User: A phenylalanine on a strand of my target, a DUF6678 family protein, sits among the hydrophobic side chains of a 125-residue nanobody.

Target sequence: MTKKSELYQIRKKEIRDSRIKETRNFIRSKSFSSLMNNHKWFQIFELIEEQQSEFELKTVRSFEIRKADSILELEKSSILIDNSGEFIEFLELEQITLKNTSELKSELNNLNVDFYEESDKIKIRGYSK

Starting nanobody: DVQLVESGGGSVQAGGSLRLSCAASGKTSSIKFMGWFRQAPGKEREGVAAGLVGHDKTYYADSVKGRFTVSLDNAENTVYLQMNSLKPEDTALYYCAAIVIPVGLVLKEEYYDYWGQGTQVTVSS

Backbone model:
């Protein structure tokens, strides 16, 4: 039990590290420029935690639009979890999509976060292409 | 290390209810998720339900949605599985499990770091 659990933990740290490395390599290969860091993402998620019951996200390596809640587990986290139960690193986030409200726009401006408006939605990008 | 101890298993007739408990001890502050898995005779172990520690976020297998409820008591480091409207096909050895390294999917057993020894649930028709 204990030795099997230790081997699983080592393997999982390797899987997580590999996923991070693959994401960074993909970003580099496409010459994408980062617009965010983990601290800024965390501030945004704290901001919307009680304002948005659900939001959409897209990762840099997939065209799939995913749904997620605005609930965060840990202080200064770099990970969120989507509604299918998958862990997603903040560095993977290409874009999130939120409901457009004047309150949200005012708070994003206070954080110096750039955003784009499309109809009743606000989009925040993690990378420029 | 984290240690997990399940309790609350037993025998019940179809339509009945049971409540499973799982107490965590040791380095519990590192736990991100606690979940329940089950293994019926001749089948692969499958995810049943999981809960995010510190939050109201829960996940369920389709086969148990609406019948089972997972809840967590963060102060006691204990996860519960309330099983209602039990069916004979719910008969299985039920395992408590915990995620420390947050990668992958919360209902897939290969991503869980710690496991209990299991508690038997038997549902007779």

How do they meet?

Advisor: That residue, target F87, touches the binder's CDR1 and CDR3 loops. CDR3 also reaches the helix carrying target K12, while CDR2 lies near target D69 and N83. Numbering is sequential along each chain, not by an antibody scheme. All structures and outcomes here are computed predictions, plausible but unmeasured.

User: Binder P102 in CDR3 rests against target I79 and F87. Is predicted binding enhanced by P to L at position 102?

Advisor: No, it is essentially unaltered. Leucine keeps both contacts and adds target L74, while binder K32 leaves target E73. The gain and loss may offset each other.

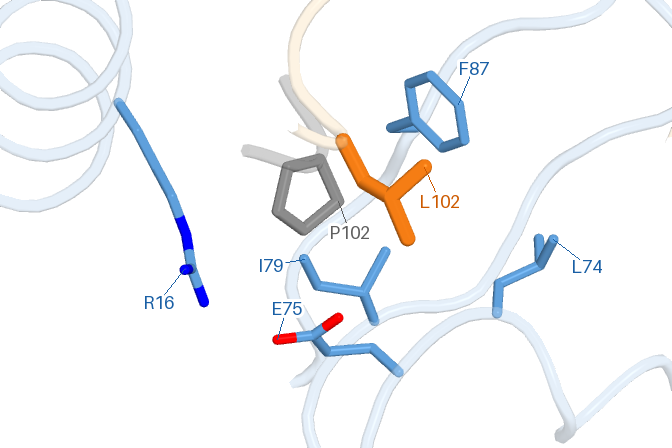
P to L at position 102, with the old side chain gray, the new one orange, and target residues including L74, I79 and F87 blue. In every panel, a dashed line is a polar contact in that particular model; the discussion ignores those that don't recur across predictions.

User: Binder E110 grazes target R11 and K12. With E to Q at position 110, would the complex be more or less stable?

Advisor: About equally stable, by prediction. Glutamine only brushes target K12, suggesting that this peripheral charge contributes little.

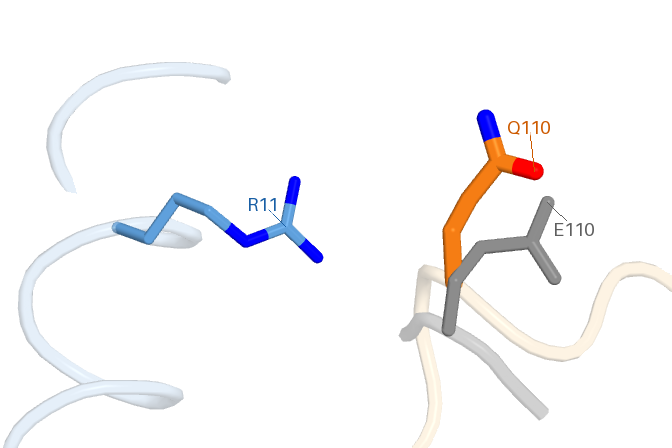
E to Q at position 110, beside target R11.

User: Binder I101 lies against target K12 and K13. Evaluate the effect of I to H at position 101 on predicted affinity.

Advisor: There is no discernible effect. The packing gives way to a hydrogen bond from the histidine's backbone to target K12, which may compensate. Contacts with target E73 and I79 also disappear.

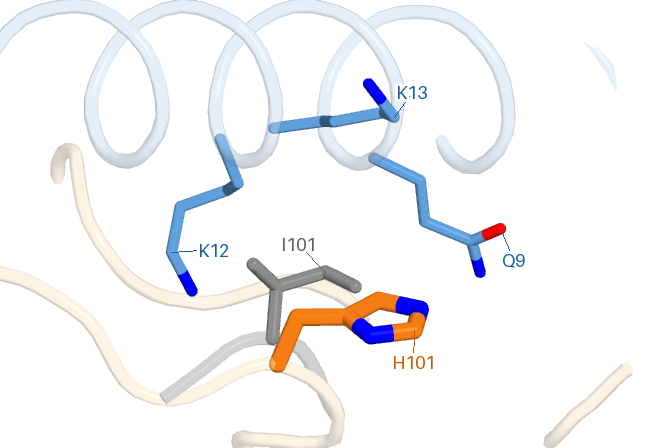
I to H at position 101, with target Q9, K12 and K13.

User: Binder V53 in CDR2 has no steady target contact. Is it true that V to T at position 53 would leave binding unaffected?

Advisor: Yes, predicted binding is essentially unaffected. Threonine finds no steady partner either, which probably explains it, although binder K32 loses target E73. The starting nanobody remains the best design so far.

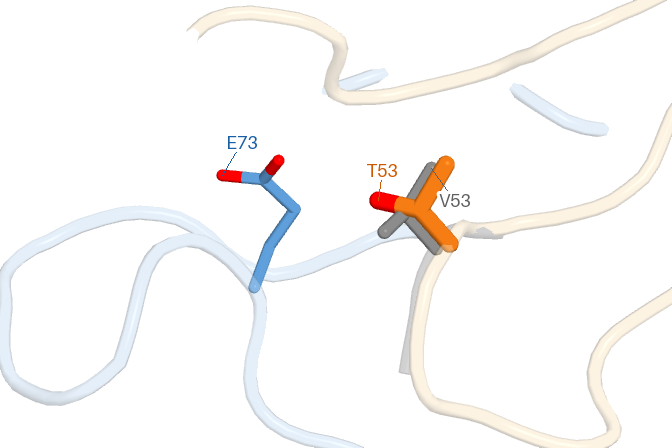
V to T at position 53, with target E73.

User: Binder L105 in CDR3 touches target E86. With L to H at position 105, does the binder become less sticky?

Advisor: No, it is predicted to become stickier. Histidine lies along target S84, G85 and E86 and hydrogen-bonds to the S84 backbone. A ring able to form hydrogen bonds probably suits this polar stretch better than leucine. This mutant becomes the best design so far.

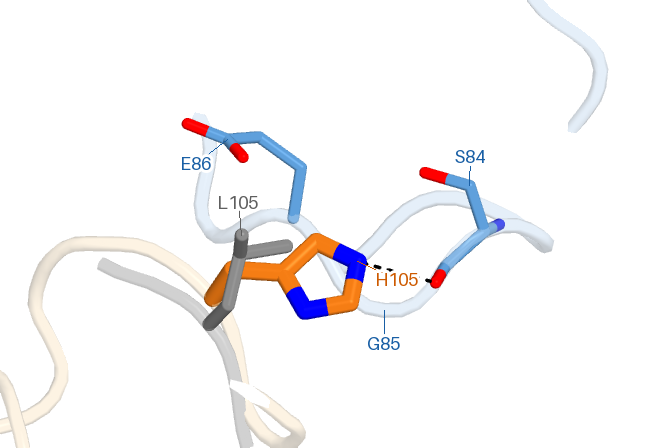
L to H at position 105, with target S84, G85 and E86.

User: In that design, binder E110 just brushes target K12. Identify the impact of E to W at position 110.

Advisor: Predicted binding strength decreases. Tryptophan settles against target R11, binder D1 hydrogen-bonds to the target M1 backbone, and binder D113 gains packing against target K12. These added contacts do not explain the decline, and glutamate stays.

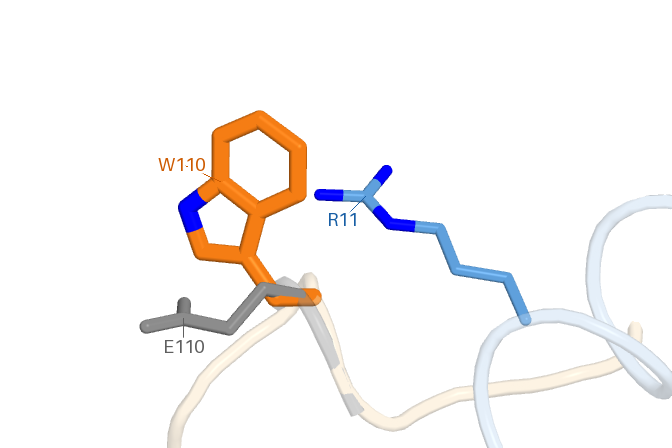
E to W at position 110, beside target R11.

User: Binder Y59 in CDR2 covers target I81, N83, S84 and G85 and hydrogen-bonds to the D82 backbone. Does Y to T at position 59 enhance binding?

Advisor: No, predicted binding is diminished. Threonine only skims target N83, S84 and G85. It is probably too short to supply the D82 hydrogen bond and the packing that accompanies it.

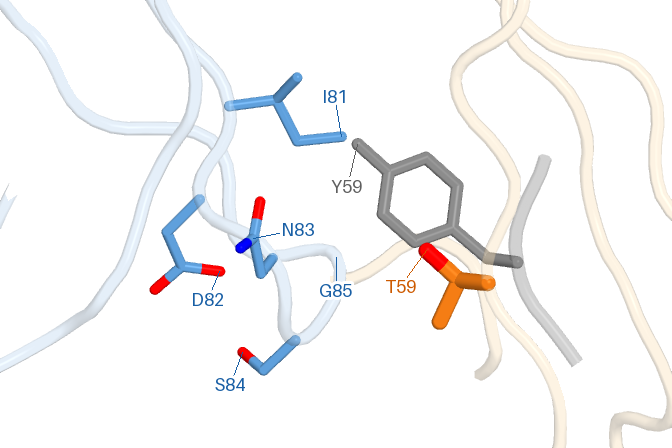
Y to T at position 59, with target I81 through G85.

User: If Y to Q at position 59 replaced that same tyrosine, would the complex be more or less stable?

Advisor: Less stable, as modelled. Glutamine hydrogen-bonds to the target N83 backbone and touches G85, while binder H55 gains target E73. That apparently fails to replace the tyrosine's hold on target D82 and I81 in this design, so tyrosine stays.

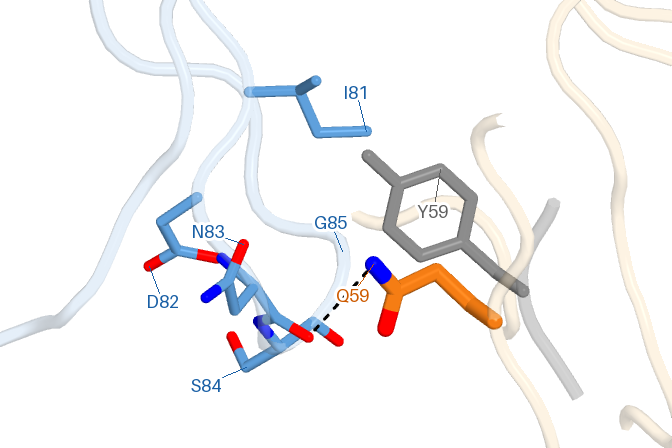
Y to Q at position 59, with target I81 through G85.

User: Binder Y112 in CDR3 makes only glancing contact with target K12. Evaluate the effect of Y to Q at position 112.

Advisor: Predicted affinity increases. Glutamine itself only grazes target Y8 and K12, so the benefit may come from the loop settling differently. The binder I101 backbone gains a hydrogen bond to target K12, binder V106 meets target I81, and binder Y111 meets target I15, though binder Y59 loses its bond to target D82. The substitution is carried forward alongside H105.

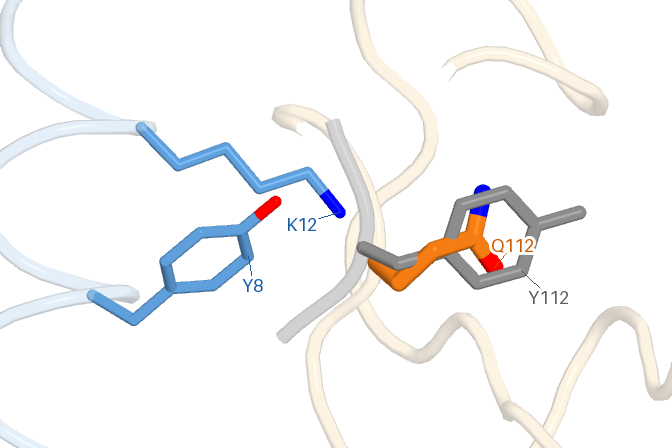
Y to Q at position 112, with target Y8 and K12.

User: Binder H105 lies along target S84 to E86, bonding to the S84 backbone. Is it true that H to Y at position 105 would leave binding unaffected?

Advisor: Yes, predicted binding is about the same. Tyrosine touches target E86 and hydrogen-bonds to it instead, suggesting that either polar ring can serve. Histidine is retained.

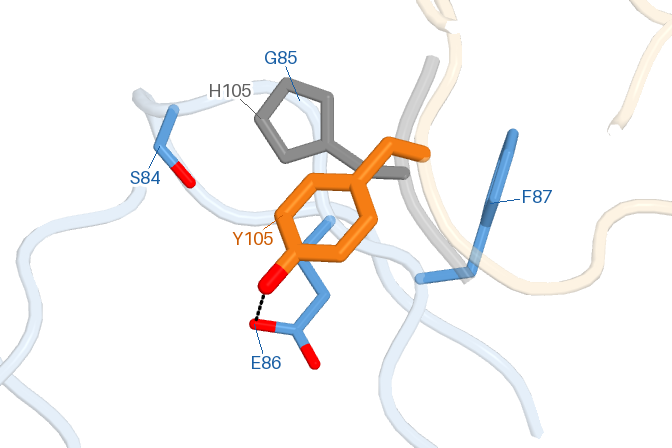
H to Y at position 105, with target S84 through F87.

User: Binder G104 makes a backbone-to-backbone hydrogen bond with target F87. With G to Y at position 104, does the binder become less sticky?

Advisor: Yes, it is expected to be less sticky. The bond survives and tyrosine reaches target I15 and R19, but binder D113 loses its packing against target K12. A side chain here may strain the loop.

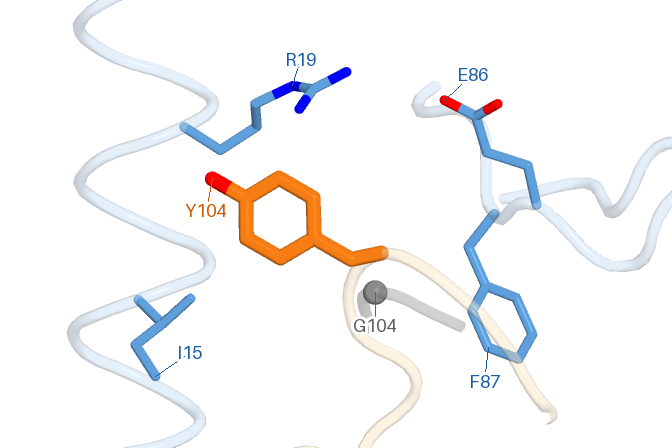
G to Y at position 104, with target I15, R19, E86 and F87.

User: For that same glycine, paired with target F87, identify the impact of G to T at position 104.

Advisor: Computed binding strength decreases. The backbone bond again persists, but binder V103 loses target R16. Both substitutions disturb contacts elsewhere, so glycine, which stays, probably permits a backbone shape that larger residues adopt poorly.

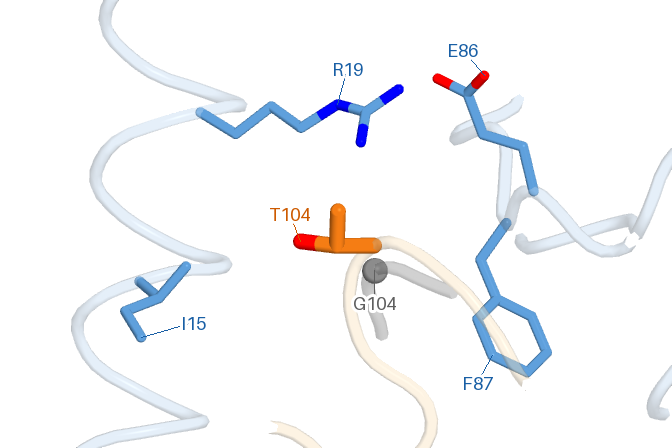
G to T at position 104, with target I15, R19, E86 and F87.

User: In the best design so far, binder K32 in CDR1 forms a salt bridge with target E75. Is binding enhanced by K to N at position 32?

Advisor: No, predicted binding is essentially unaltered. Asparagine touches target L74 instead. Binder Y59 regains its bond to target D82 and binder P102 meets target I79, while binder V106 leaves target I81. These exchanges seem to balance, and lysine stays.

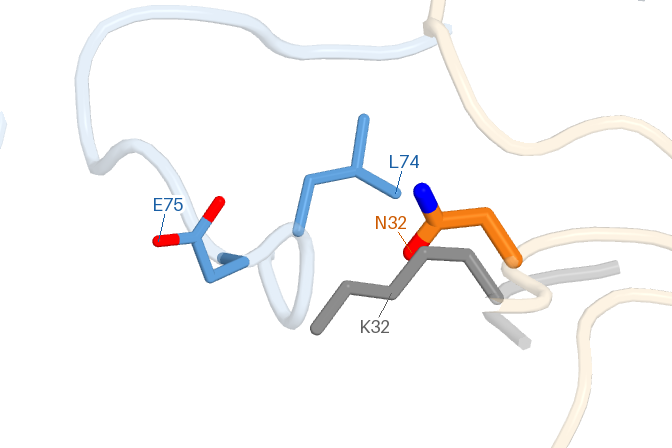
K to N at position 32, with target L74 and E75.

User: Binder Y59 now rests on target I81, N83 and G85. With Y to N at position 59, would the complex be more or less stable?

Advisor: About equally stable in the prediction. Asparagine hydrogen-bonds to the target N83 backbone, and binder K57 picks up target I81. Tyrosine has no D82 bond to lose here, which may make it easier to replace, but threonine and glutamine enter a different design, so the comparison is indirect. Tyrosine is retained.

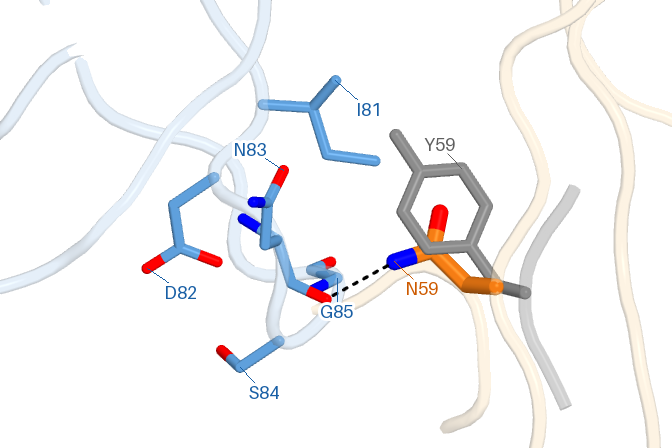
Y to N at position 59, with target I81 through G85.

User: Binder D113 in CDR3 presses against target K12 and forms a salt bridge with it. Evaluate the effect of D to V at position 113.

Advisor: Predicted affinity decreases sharply. The mutant has no reliable bound arrangement, so its contacts are unknown. Valine cannot pair with lysine's positive charge, making the lost salt bridge a likely contributor. Aspartate stays.

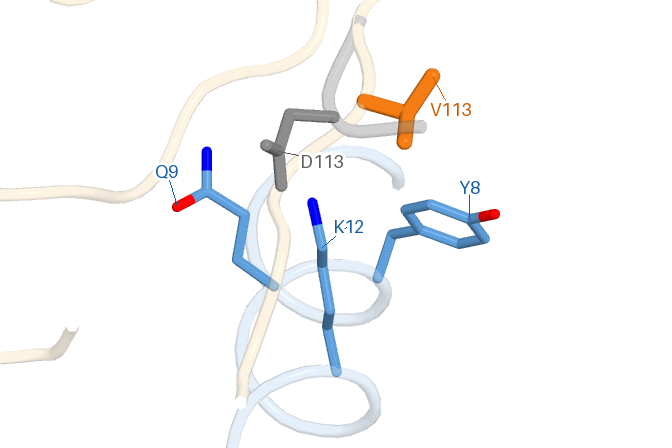
D to V at position 113, overlaid on the earlier design's pose, with target Y8, Q9 and K12.

User: Binder Y111 touches target I15, and its backbone hydrogen-bonds to target K12. Is it true that Y to F at position 111 would leave binding unaffected?

Advisor: No, binding is predicted to rise. Phenylalanine keeps both contacts, and binder H55 gains a hydrogen bond to target E73. A ring without the hydroxyl may suit the nonpolar isoleucine better, though the contacts do not settle the cause. This mutant becomes the best design so far.

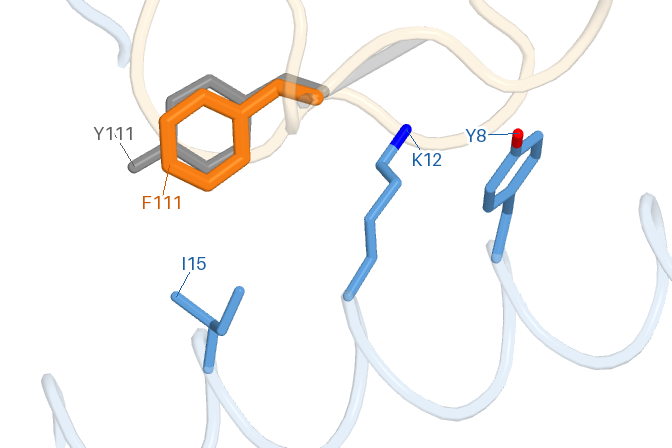
Y to F at position 111, with target Y8, K12 and I15.

User: Binder D113 still has its packing and salt bridge with target K12. With D to S at position 113, does the binder become less sticky?

Advisor: Yes, less sticky by prediction. Serine merely grazes target Y8, and contacts elsewhere reshuffle, with both gains and losses. Since neither serine nor valine matches aspartate, the negative charge probably matters beyond polarity alone. Aspartate is kept.

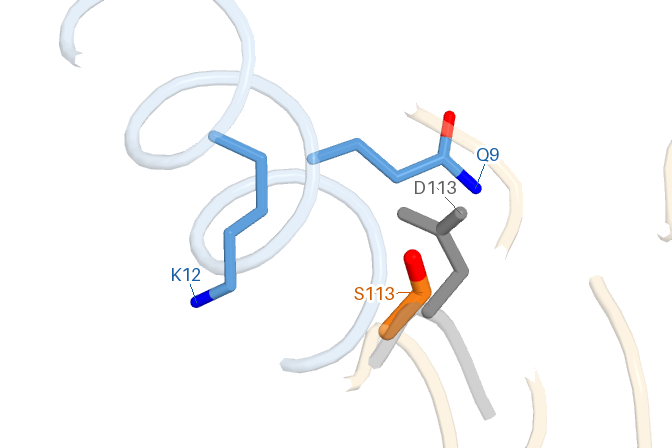
D to S at position 113, with target Q9 and K12.

User: Binder I99 in CDR3 sits against target F87. Identify the impact of I to V at position 99.

Advisor: Modelled binding strength decreases. Valine loses target F87 and only brushes K12. Binder L52 also leaves target I71, although binder H105 gains packing against target S84. Isoleucine's extra carbon probably provides the reach to the aromatic ring, and it stays.

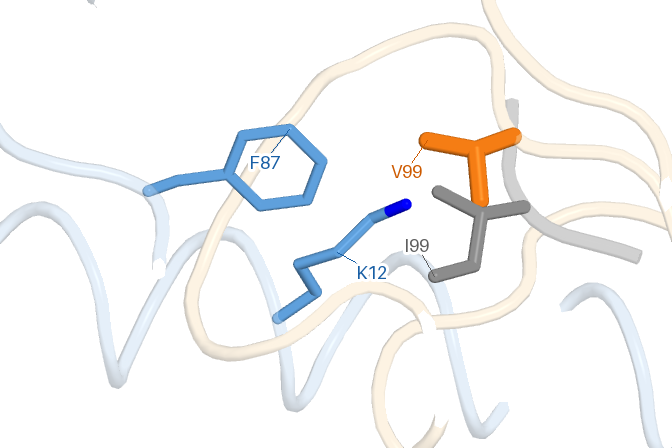
I to V at position 99, with target K12 and F87.

User: Which design is best overall?

Advisor: The one combining L to H at position 105, Y to Q at position 112 and Y to F at position 111. It is predicted to bind far better than the start, with a confidently modelled interface.

Its sequence: DVQLVESGGGSVQAGGSLRLSCAASGKTSSIKFMGWFRQAPGKEREGVAAGLVGHDKTYYADSVKGRFTVSLDNAENTVYLQMNSLKPEDTALYYCAAIVIPVGHVLKEEFQDYWGQGTQVTVSS

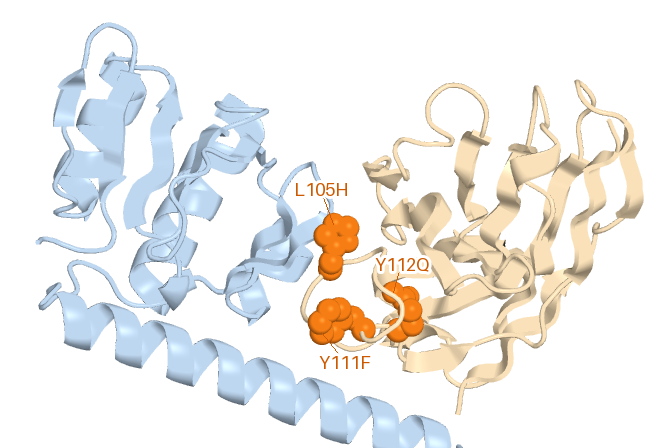
The whole final complex, with the target pale blue, the binder pale orange, and the side chains that differ from the start as orange spheres.

User: What does this target want from a binder?

Advisor: The predictions favor a CDR3 that holds both the strand and the helix. At the strand, binder F33, I99, P102 and V106 give target F87 hydrophobic cover, while binder G104 and V106 pair with the target backbone. Position 105 does best with a hydrogen-bonding ring, histidine or tyrosine.

At the helix, they favor surrounding target K12 with a salt bridge from binder D113 and backbone hydrogen bonds from positions 101 and 111. Phenylalanine is preferred over tyrosine at 111, against target I15, and glutamine over tyrosine at 112, probably indirectly. In CDR2, binder K57 pairs with target D69 and binder Y59 covers the region around target N83, where asparagine also serves in a design carrying Q112.

The predictions argue against replacing glycine at 104, removing the charge at 113, shortening isoleucine at 99, or placing tryptophan at 110 and threonine or glutamine at 59. The substitutions at 32, 53, 101 and 102 make little difference, and extra contacts alone do not ensure better predicted binding.